# Designing a nanobody against a VapC family toxin

The target is a type II toxin-antitoxin system VapC family toxin from Methanobrevibacter.

Target sequence: MKYFLDTTFIVALFVSNDQWHSQSLKVYNRIKNHELVISNLVIAETVTVLKNKLKTKDISEIYNNLGNIFRVIDDNLIFDEAMDIFTKYDSTISFFDAMYVAVSKKEGINEIVSFDSDFDKIDGIVRVH

Starting nanobody, numbered sequentially along its chain: QVQLQESGGGLVQAGGSLRLSCAASGSTFNIATLGWYRQAPGKQRELVAHSLMFGTLDYADSVKGRFTISRDNAKNTVYLQMNSLKPEDTAVYYCNALVQSRYTPPYDYWGQGTQVTVSS

The predicted pose of the binder on its target:
Amino acid sequence: MKYFLDTTFIVALFVSNDQWHSQSLKVYNRIKNHELVISNLVIAETVTVLKNKLKTKDISEIYNNLGNIFRVIDDNLIFDEAMDIFTKYDSTISFFDAMYVAVSKKEGINEIVSFDSDFDKIDGIVRVH
Amino acid sequence: QVQLQESGGGLVQAGGSLRLSCAASGSTFNIATLGWYRQAPGKQRELVAHSLMFGTLDYADSVKGRFTISRDNAKNTVYLQMNSLKPEDTAVYYCNALVQSRYTPPYDYWGQGTQVTVSS
């Protein structure tokens, strides 16, 4: 089984005072023996979100090591597909979420691990939370 | 390949303490989790504690406040400090390493187990 991990899950897992931290541990223990996948955009968004949550040294450590423990898929050429998804849902999901849906579908991944309920309305995607 | 060598088990009185050690050899990067499971007779193997990368720690509810996991990266060793031991902590304790990298699927490595027996 392949699981795409979005930024909300990554932040919850590695920030101990995040509101979803305890739930993220339960989810991680359920999925950890499967292929866990992120994209380049997840890395960028994670670093950005963390600037108000962690010290720079800790953020740098996460940045340097995310690609060592998770598979990182290439999302450089997915913008047109993401825009199609964004348009299909009438801008009711963020473009970042549209990117995550587009890259997941391209890679044959149906399971997105996220605490963002916006994924619940996406055809062909099962949100794991 | 990762090889795991456990030590520190034994017989102890209720209320006592033990410290388990597990030395991991082989590649030490790409270890997503490193920690401890236990299995009592007639029961399923259960998570006791593990350390994720970046300092995230996870404990079973039954051991919170009594057990402490720690990691010495220089020695590639994980420790489980077990305090206030109870007879229900009696089990074989297994070291576990979950290895995952950008290019390989996840794989669990297990130690041989070490017996912990807590007498009343």
């Amino acid at each position: 089984m392949k699981y795409f991990l979005d930024t909300t899950f990554i932040v919850a897992l590695f920030v101990s005072n995040d509101q979803w931290h305890s739930q993220s541990l339960k989810v991680y223990n359920r999925i950890k023996n499967h292929e866990l996948v992120i994209s380049n955009l997840v890395i960028a968004e994670t670093v950005t979100v963390l600037k108000n949550k962690l010290k720079t040294k800790d953020i740098s450590e996460i940045y340097n090591n995310l690609g060592n423990i998770f598979r990182v898929i290439d999302d450089n050429l997915i913008f047109d597909e993401a825009m199609d998804i964004f348009t299909k849902y009438d801008s009711t999901i963020s473009f970042f979420d549209a990117m995550y849906v587009a890259v997941s579908k391209k890679e044959g991944i149906n399971e997105i691990v996220s605490f963002d309920s916006d994924f619940d309305k996406i055809d062909g995607i099962v949100r794991v939370h | 390949q990762v090889q795991l060598q456990e030590s520190g088990g034994g017989l102890v009185q209720a209320g006592g303490s033990l410290r388990l050690s597990c030395a991991a050899s082989g590649s030490t990067f790409n270890i997503a989790t490193l920690g401890w499971y236990r299995q009592a007779p007639g029961k399923q193997r259960e998570l006791v504690a593990h350390s994720l990368m970046f300092g995230t720690l996870d404990y079973a509810d039954s051991v919170k406040g009594r057990f402490t996991i720690s990691r010495d990266n220089a020695k590639n060793t994980v420790y489980l400090q077990m305090n206030s031991l109870k007879p229900e902590d009696t089990a074989v304790y297994y070291c576990n390493a979950l290895v995952q990298s950008r290019y390989t699927p996840p794989y669990d490595y297990w130690g041989q187990g070490t017996q912990v027996t807590v007498s009343s």

Every structure and binding effect described here is predicted by computation rather than measured.

1. What happens when the binder's Leu52, in CDR2, changes to Pro? The design ranks far worse, and the start remains the parent sequence. Leu52 rests against the target's Leu13 and Tyr28, while the proline variant cannot be placed reliably. Proline has less reach and restricts the backbone, so it probably both loosens the packing and distorts the loop.

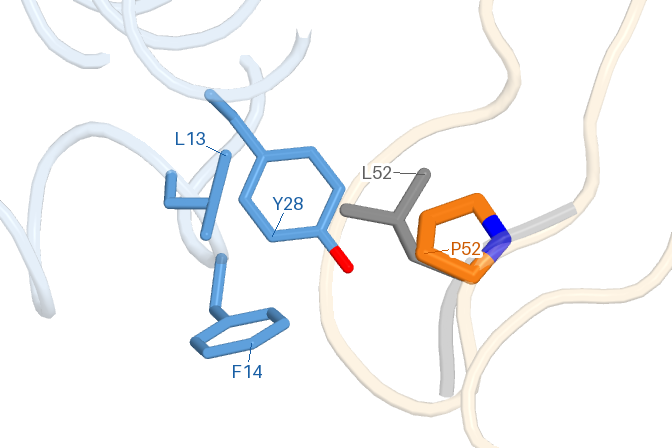
Leu52 to Pro, laid onto the earlier design's pose, with the old side chain gray, the new one orange, and target Leu13, Phe14 and Tyr28 blue. Only one of the repeated predictions is pictured each time, with dashes for its possible hydrogen bonds; the text follows the consensus of the predictions, so the two can differ.

2. How does the binder fare with Met53 to Phe in CDR2, plus Ser101 to His and Tyr103 to Asn in CDR3? Predicted binding is stronger, and all three substitutions carry forward. Phe53 keeps methionine's contacts with the target's Asn65 and Ile69 and also reaches Phe14 and Phe70. His101 only grazes the target, and neither residue at 103 touches it steadily. A ring settling among aromatic neighbors is a plausible explanation, although this step does not isolate it.

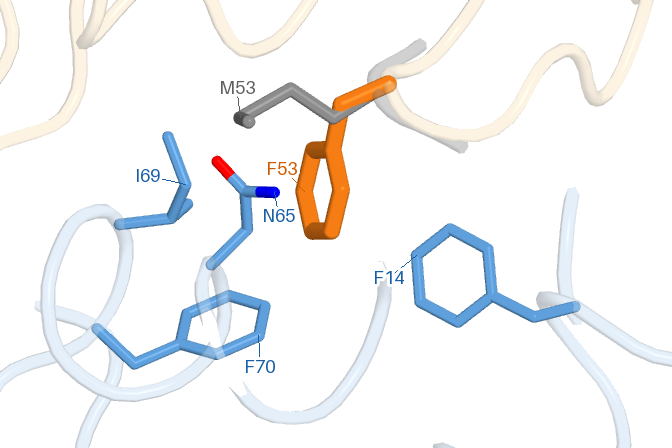
Met53 to Phe, with target Phe14, Asn65, Ile69 and Phe70.

3. What follows from Ile31 to Phe, Thr56 to Asn and Arg102 to Leu, one in each of the binder's CDRs? The calculation strongly disfavors the set, and it is dropped. In the parent sequence, Ile31 merely brushes the target's Ile69, but Thr56 hydrogen-bonds to the target backbone at Leu13, and Arg102 does so at Gly67 and Asn68. The variant yields no trustworthy complex. Leucine cannot replace arginine's side-chain bond to Gly67, though any of the substitutions could be responsible.

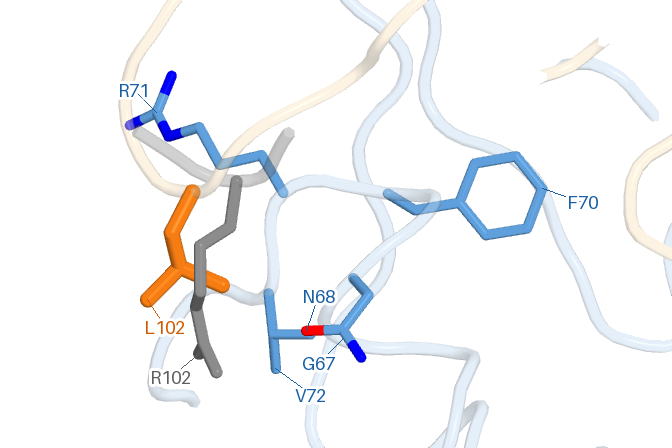
Arg102 to Leu, with target Gly67, Asn68, Phe70, Arg71 and Val72.

4. What if the binder's CDR2 takes Leu52 to Ile, Phe53 to Trp and Thr56 to Val together? Predicted affinity is higher, and this becomes the parent sequence. Ile52 keeps the target's Tyr28 but leaves Leu13, while Trp53 gives up Asn65 and spreads across Leu13, Phe14, Tyr28, Ile69 and Phe70. Val56 trades threonine's hydrogen bond for packing against target Leu13 and Phe14. Elsewhere, binder Phe54 gains contact with target Ile69 as binder Ala32 loses it, and binder Gln100 loses its hydrogen bonds. Fuller coverage of this hydrophobic patch may outweigh the lost polar contacts.

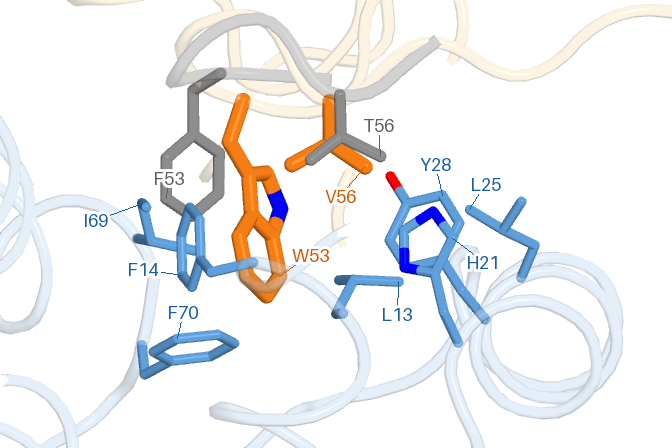
Phe53 to Trp and Thr56 to Val, with target Leu13, Phe14, His21, Leu25, Tyr28, Ile69 and Phe70.

5. What does Asn103 to Ser do in the binder's CDR3? The design ranks about the same, and Asn103 stays. Asparagine skims the target's Arg71, and serine skims Glu35 and Arg71. With so little contact, these small polar side chains appear interchangeable.

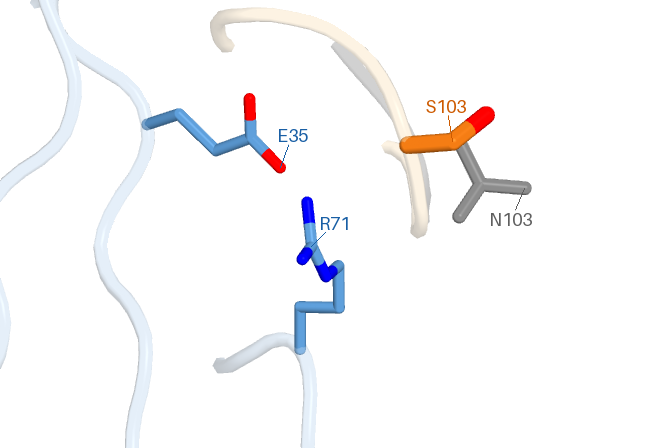
Asn103 to Ser, with target Glu35 and Arg71.

6. How does the binder respond to Ile52 to Leu in CDR2, with Asn103 to Met and Asp108 to Gln in CDR3? Predicted binding is much weaker, so the parent sequence stands. Beforehand, Ile52 leans on the target's Tyr28, while Asn103 and Asp108 only brush target Arg71 and Asn33, respectively. Afterward, no dependable binding arrangement emerges. Earlier designs accommodate Leu52, and the other contacts are marginal, so the size of the loss is unexplained.

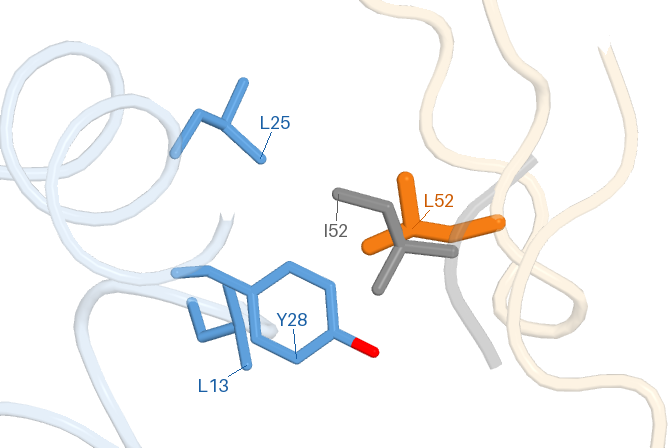
Ile52 to Leu, with target Leu13, Leu25 and Tyr28.

7. What comes of changing only the binder's Ile52 to Trp? The design ranks far worse, and isoleucine is retained. Ile52 fits against the target's Tyr28, whereas the tryptophan variant has no convincing placement. The large indole probably crowds a site better suited to a medium aliphatic side chain.

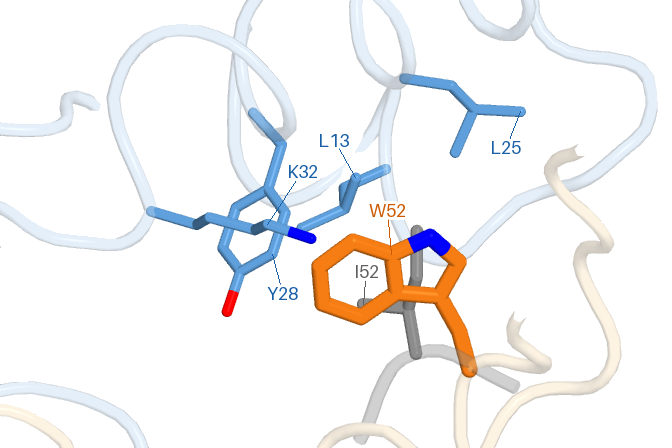
Ile52 to Trp, with target Leu13, Leu25, Tyr28 and Lys32.

8. What about Ile52 to Met in the binder's CDR2, combined with Leu98 to Phe and Asn103 to Gln in CDR3? Predicted affinity is much lower, and none is kept. Met52 touches the target's Leu25 as well as Tyr28, Phe98 lies against Lys32 as leucine does, and Gln103 has no lasting contact. The binder's Gln100 and Arg102 gain interactions, but its Phe54 loses target Ile69. The interface may be shifting at the expense of its hydrophobic center, so added contacts need not mean a better fit.

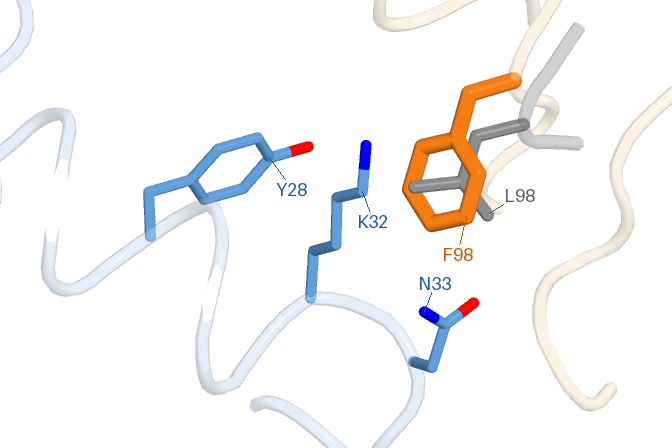
Leu98 to Phe, with target Tyr28, Lys32 and Asn33.

9. What is the effect of Thr33 to Glu in the binder's CDR1? It is strongly disfavored by the calculation and is discarded. Thr33 hydrogen-bonds to the target's Tyr28, and with glutamate the binder's position becomes uncertain. Although the target's positive Lys32 is nearby, a longer, charged side chain probably fits poorly against the tyrosine ring.

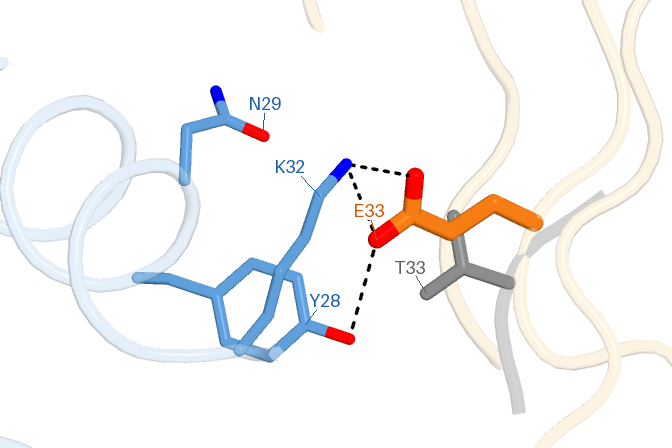
Thr33 to Glu, with target Tyr28, Asn29 and Lys32.

10. Where does Leu57 to Val, in the binder's CDR2, leave the design? It ranks worse, so Leu57 remains. Both residues make only glancing contact with the target's Leu25, and the contacts do not explain the difference.

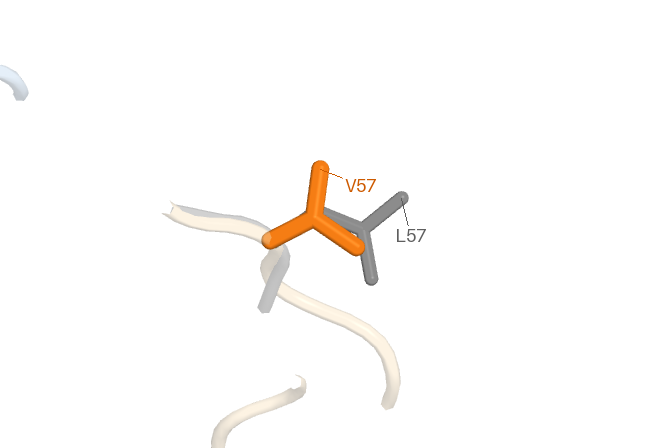
Leu57 to Val, with no target residue close enough to draw.

11. How does Val99 to Thr play out in the binder's CDR3? The calculation favors it, and it joins the parent sequence. Neither residue touches the target steadily, but the backbone of binder Arg102 gains hydrogen bonds to the backbones of target Asn68 and Ile69. Threonine resembles valine in shape, with a hydroxyl replacing a methyl, and may act indirectly by adjusting how the loop sits.

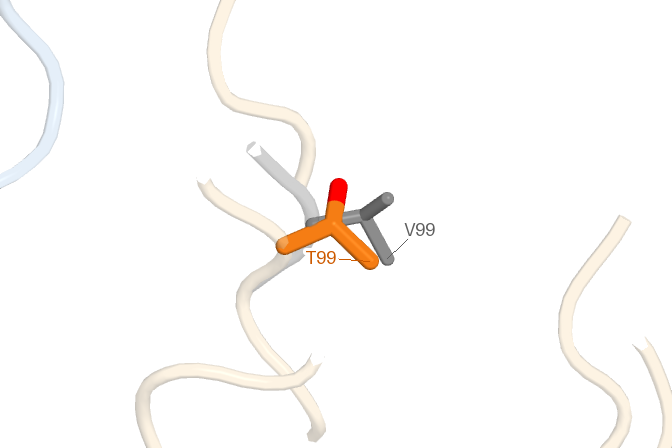
Val99 to Thr, with no target residue near enough to show.

12. What does the binder's Leu98 to Phe do on its own? Predicted binding is weaker, and leucine stays. The ring keeps contact with the target's Lys32 and adds Asn33, but binder Thr33 stops packing against target Tyr28, and framework Tyr37 loses its hydrogen bond to target Lys32. The extra bulk seems to displace useful neighboring contacts.

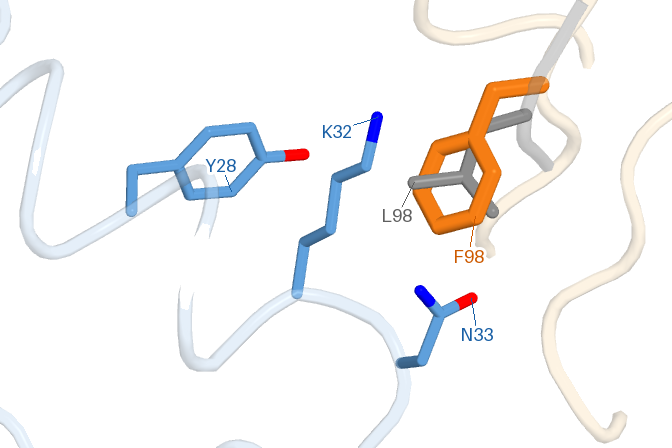
Leu98 to Phe, beside target Tyr28, Lys32 and Asn33.

13. What happens when Ile52 to Leu, Trp53 to Met and His101 to Ser restore the binder's starting residues at these positions? Predicted affinity is far lower, and the parent sequence is unchanged. Leu52 regains the target's Leu13, and position 101 stays peripheral. Trp53 covers target Phe14 and Ile69 in the current parent sequence, but Met53 reaches only Ile69, and binder Arg102 loses its backbone bond to that residue. Losing the ring at 53 is a likely contributor, consistent with step 2, but again it is not tested alone.

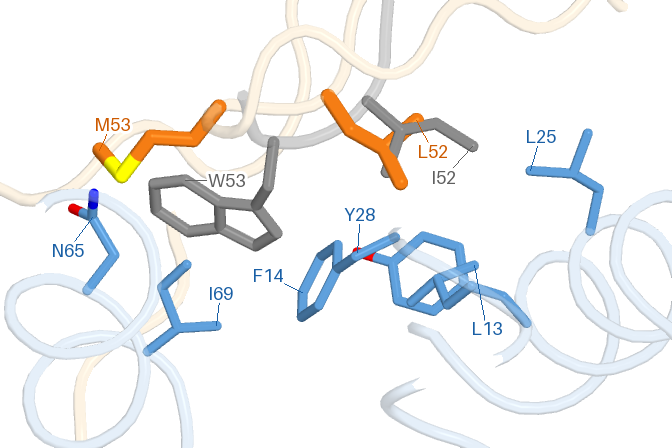
Trp53 to Met and Ile52 to Leu, with target Leu13, Phe14, Leu25, Tyr28, Asn65 and Ile69.

14. What results from Phe29 to Ser in the binder's CDR1? The design ranks better, and the substitution is kept. Neither side chain has a stable contact with the target, so the interface offers no explanation. A small polar residue might alter the loop's preferred shape, but that is conjecture.

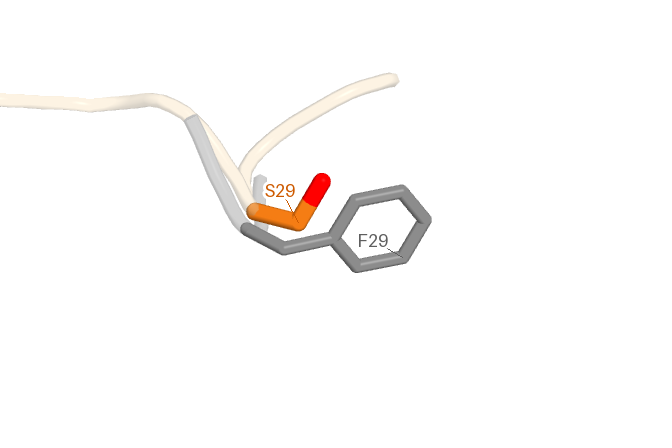
Phe29 to Ser, with no target residue within drawing range.

15. How do Phe54 to Val and Asp58 to Glu in CDR2, with Arg102 to Tyr in CDR3, affect the binder? Predicted binding is far weaker, and the set is rejected. Val54 keeps the target's Phe14 and Glu61 but lacks phenylalanine's reach to Ile62, Asn65 and Ile69. Glu58 preserves aspartate's contacts with target Leu25 and Asn29. Tyr102 rests on target Arg71, abandoning the hydrogen bonds to Gly67 and Asn68. Binder His50 also loses its bond to target Asn29, and packing shifts around binder Trp53 and Gln100. The losses at 54 and 102 are plausible causes that cannot be separated here.

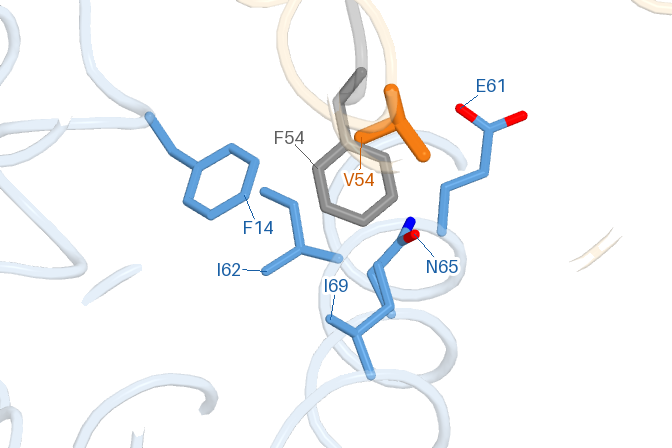
Phe54 to Val, with target Phe14, Glu61, Ile62, Asn65 and Ile69.

The best design overall comes from step 14. It ranks far better than the start and has a confidently predicted interface. It carries Phe29 to Ser, Leu52 to Ile, Met53 to Trp, Thr56 to Val, Val99 to Thr, Ser101 to His and Tyr103 to Asn.

Final sequence: QVQLQESGGGLVQAGGSLRLSCAASGSTSNIATLGWYRQAPGKQRELVAHSIWFGVLDYADSVKGRFTISRDNAKNTVYLQMNSLKPEDTAVYYCNALTQHRNTPPYDYWGQGTQVTVSS

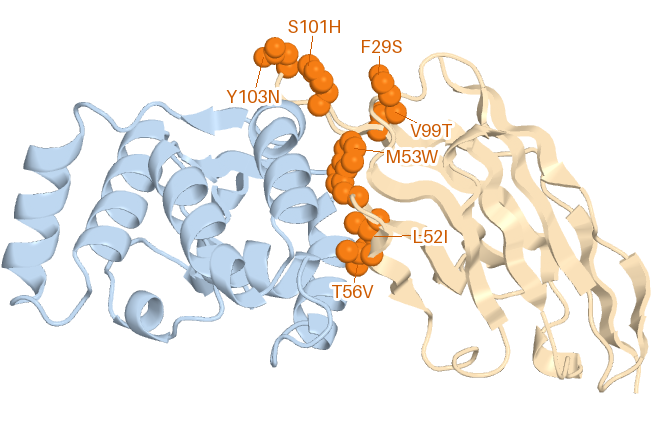
The whole final complex, with the target pale blue, the binder pale orange, and side chains that differ from the start as orange spheres.

Against this target, the predictions favor a hydrophobic CDR2 surface. Aromatic residues at binder positions 53 and 54 cover target Phe14 and Ile69, a medium aliphatic residue at 52 meets Tyr28, and a small nonpolar one at 56 adjoins Phe14. Much of this evidence comes from combined substitutions, so it supports the arrangement more firmly than any single choice.

Around that center, the favored design keeps close, often polar contacts. Binder Thr33 and Gln100 meet target Tyr28, binder His50 and Asp58 hydrogen-bond to target Asn29, and binder Tyr37 and Leu98 hold target Lys32. Binder Pro106 and Asp108 meet target Asn33, while binder Arg102 bonds to the target backbone at Gly67 and Asn68. Away from direct contact, the calculation prefers Ser29, Leu57 and Thr99 in the binder.

The predictions argue against proline or tryptophan at binder position 52, glutamate at 33 and phenylalanine at 98, and against combinations that remove the rings at 53 or 54 or replace Arg102.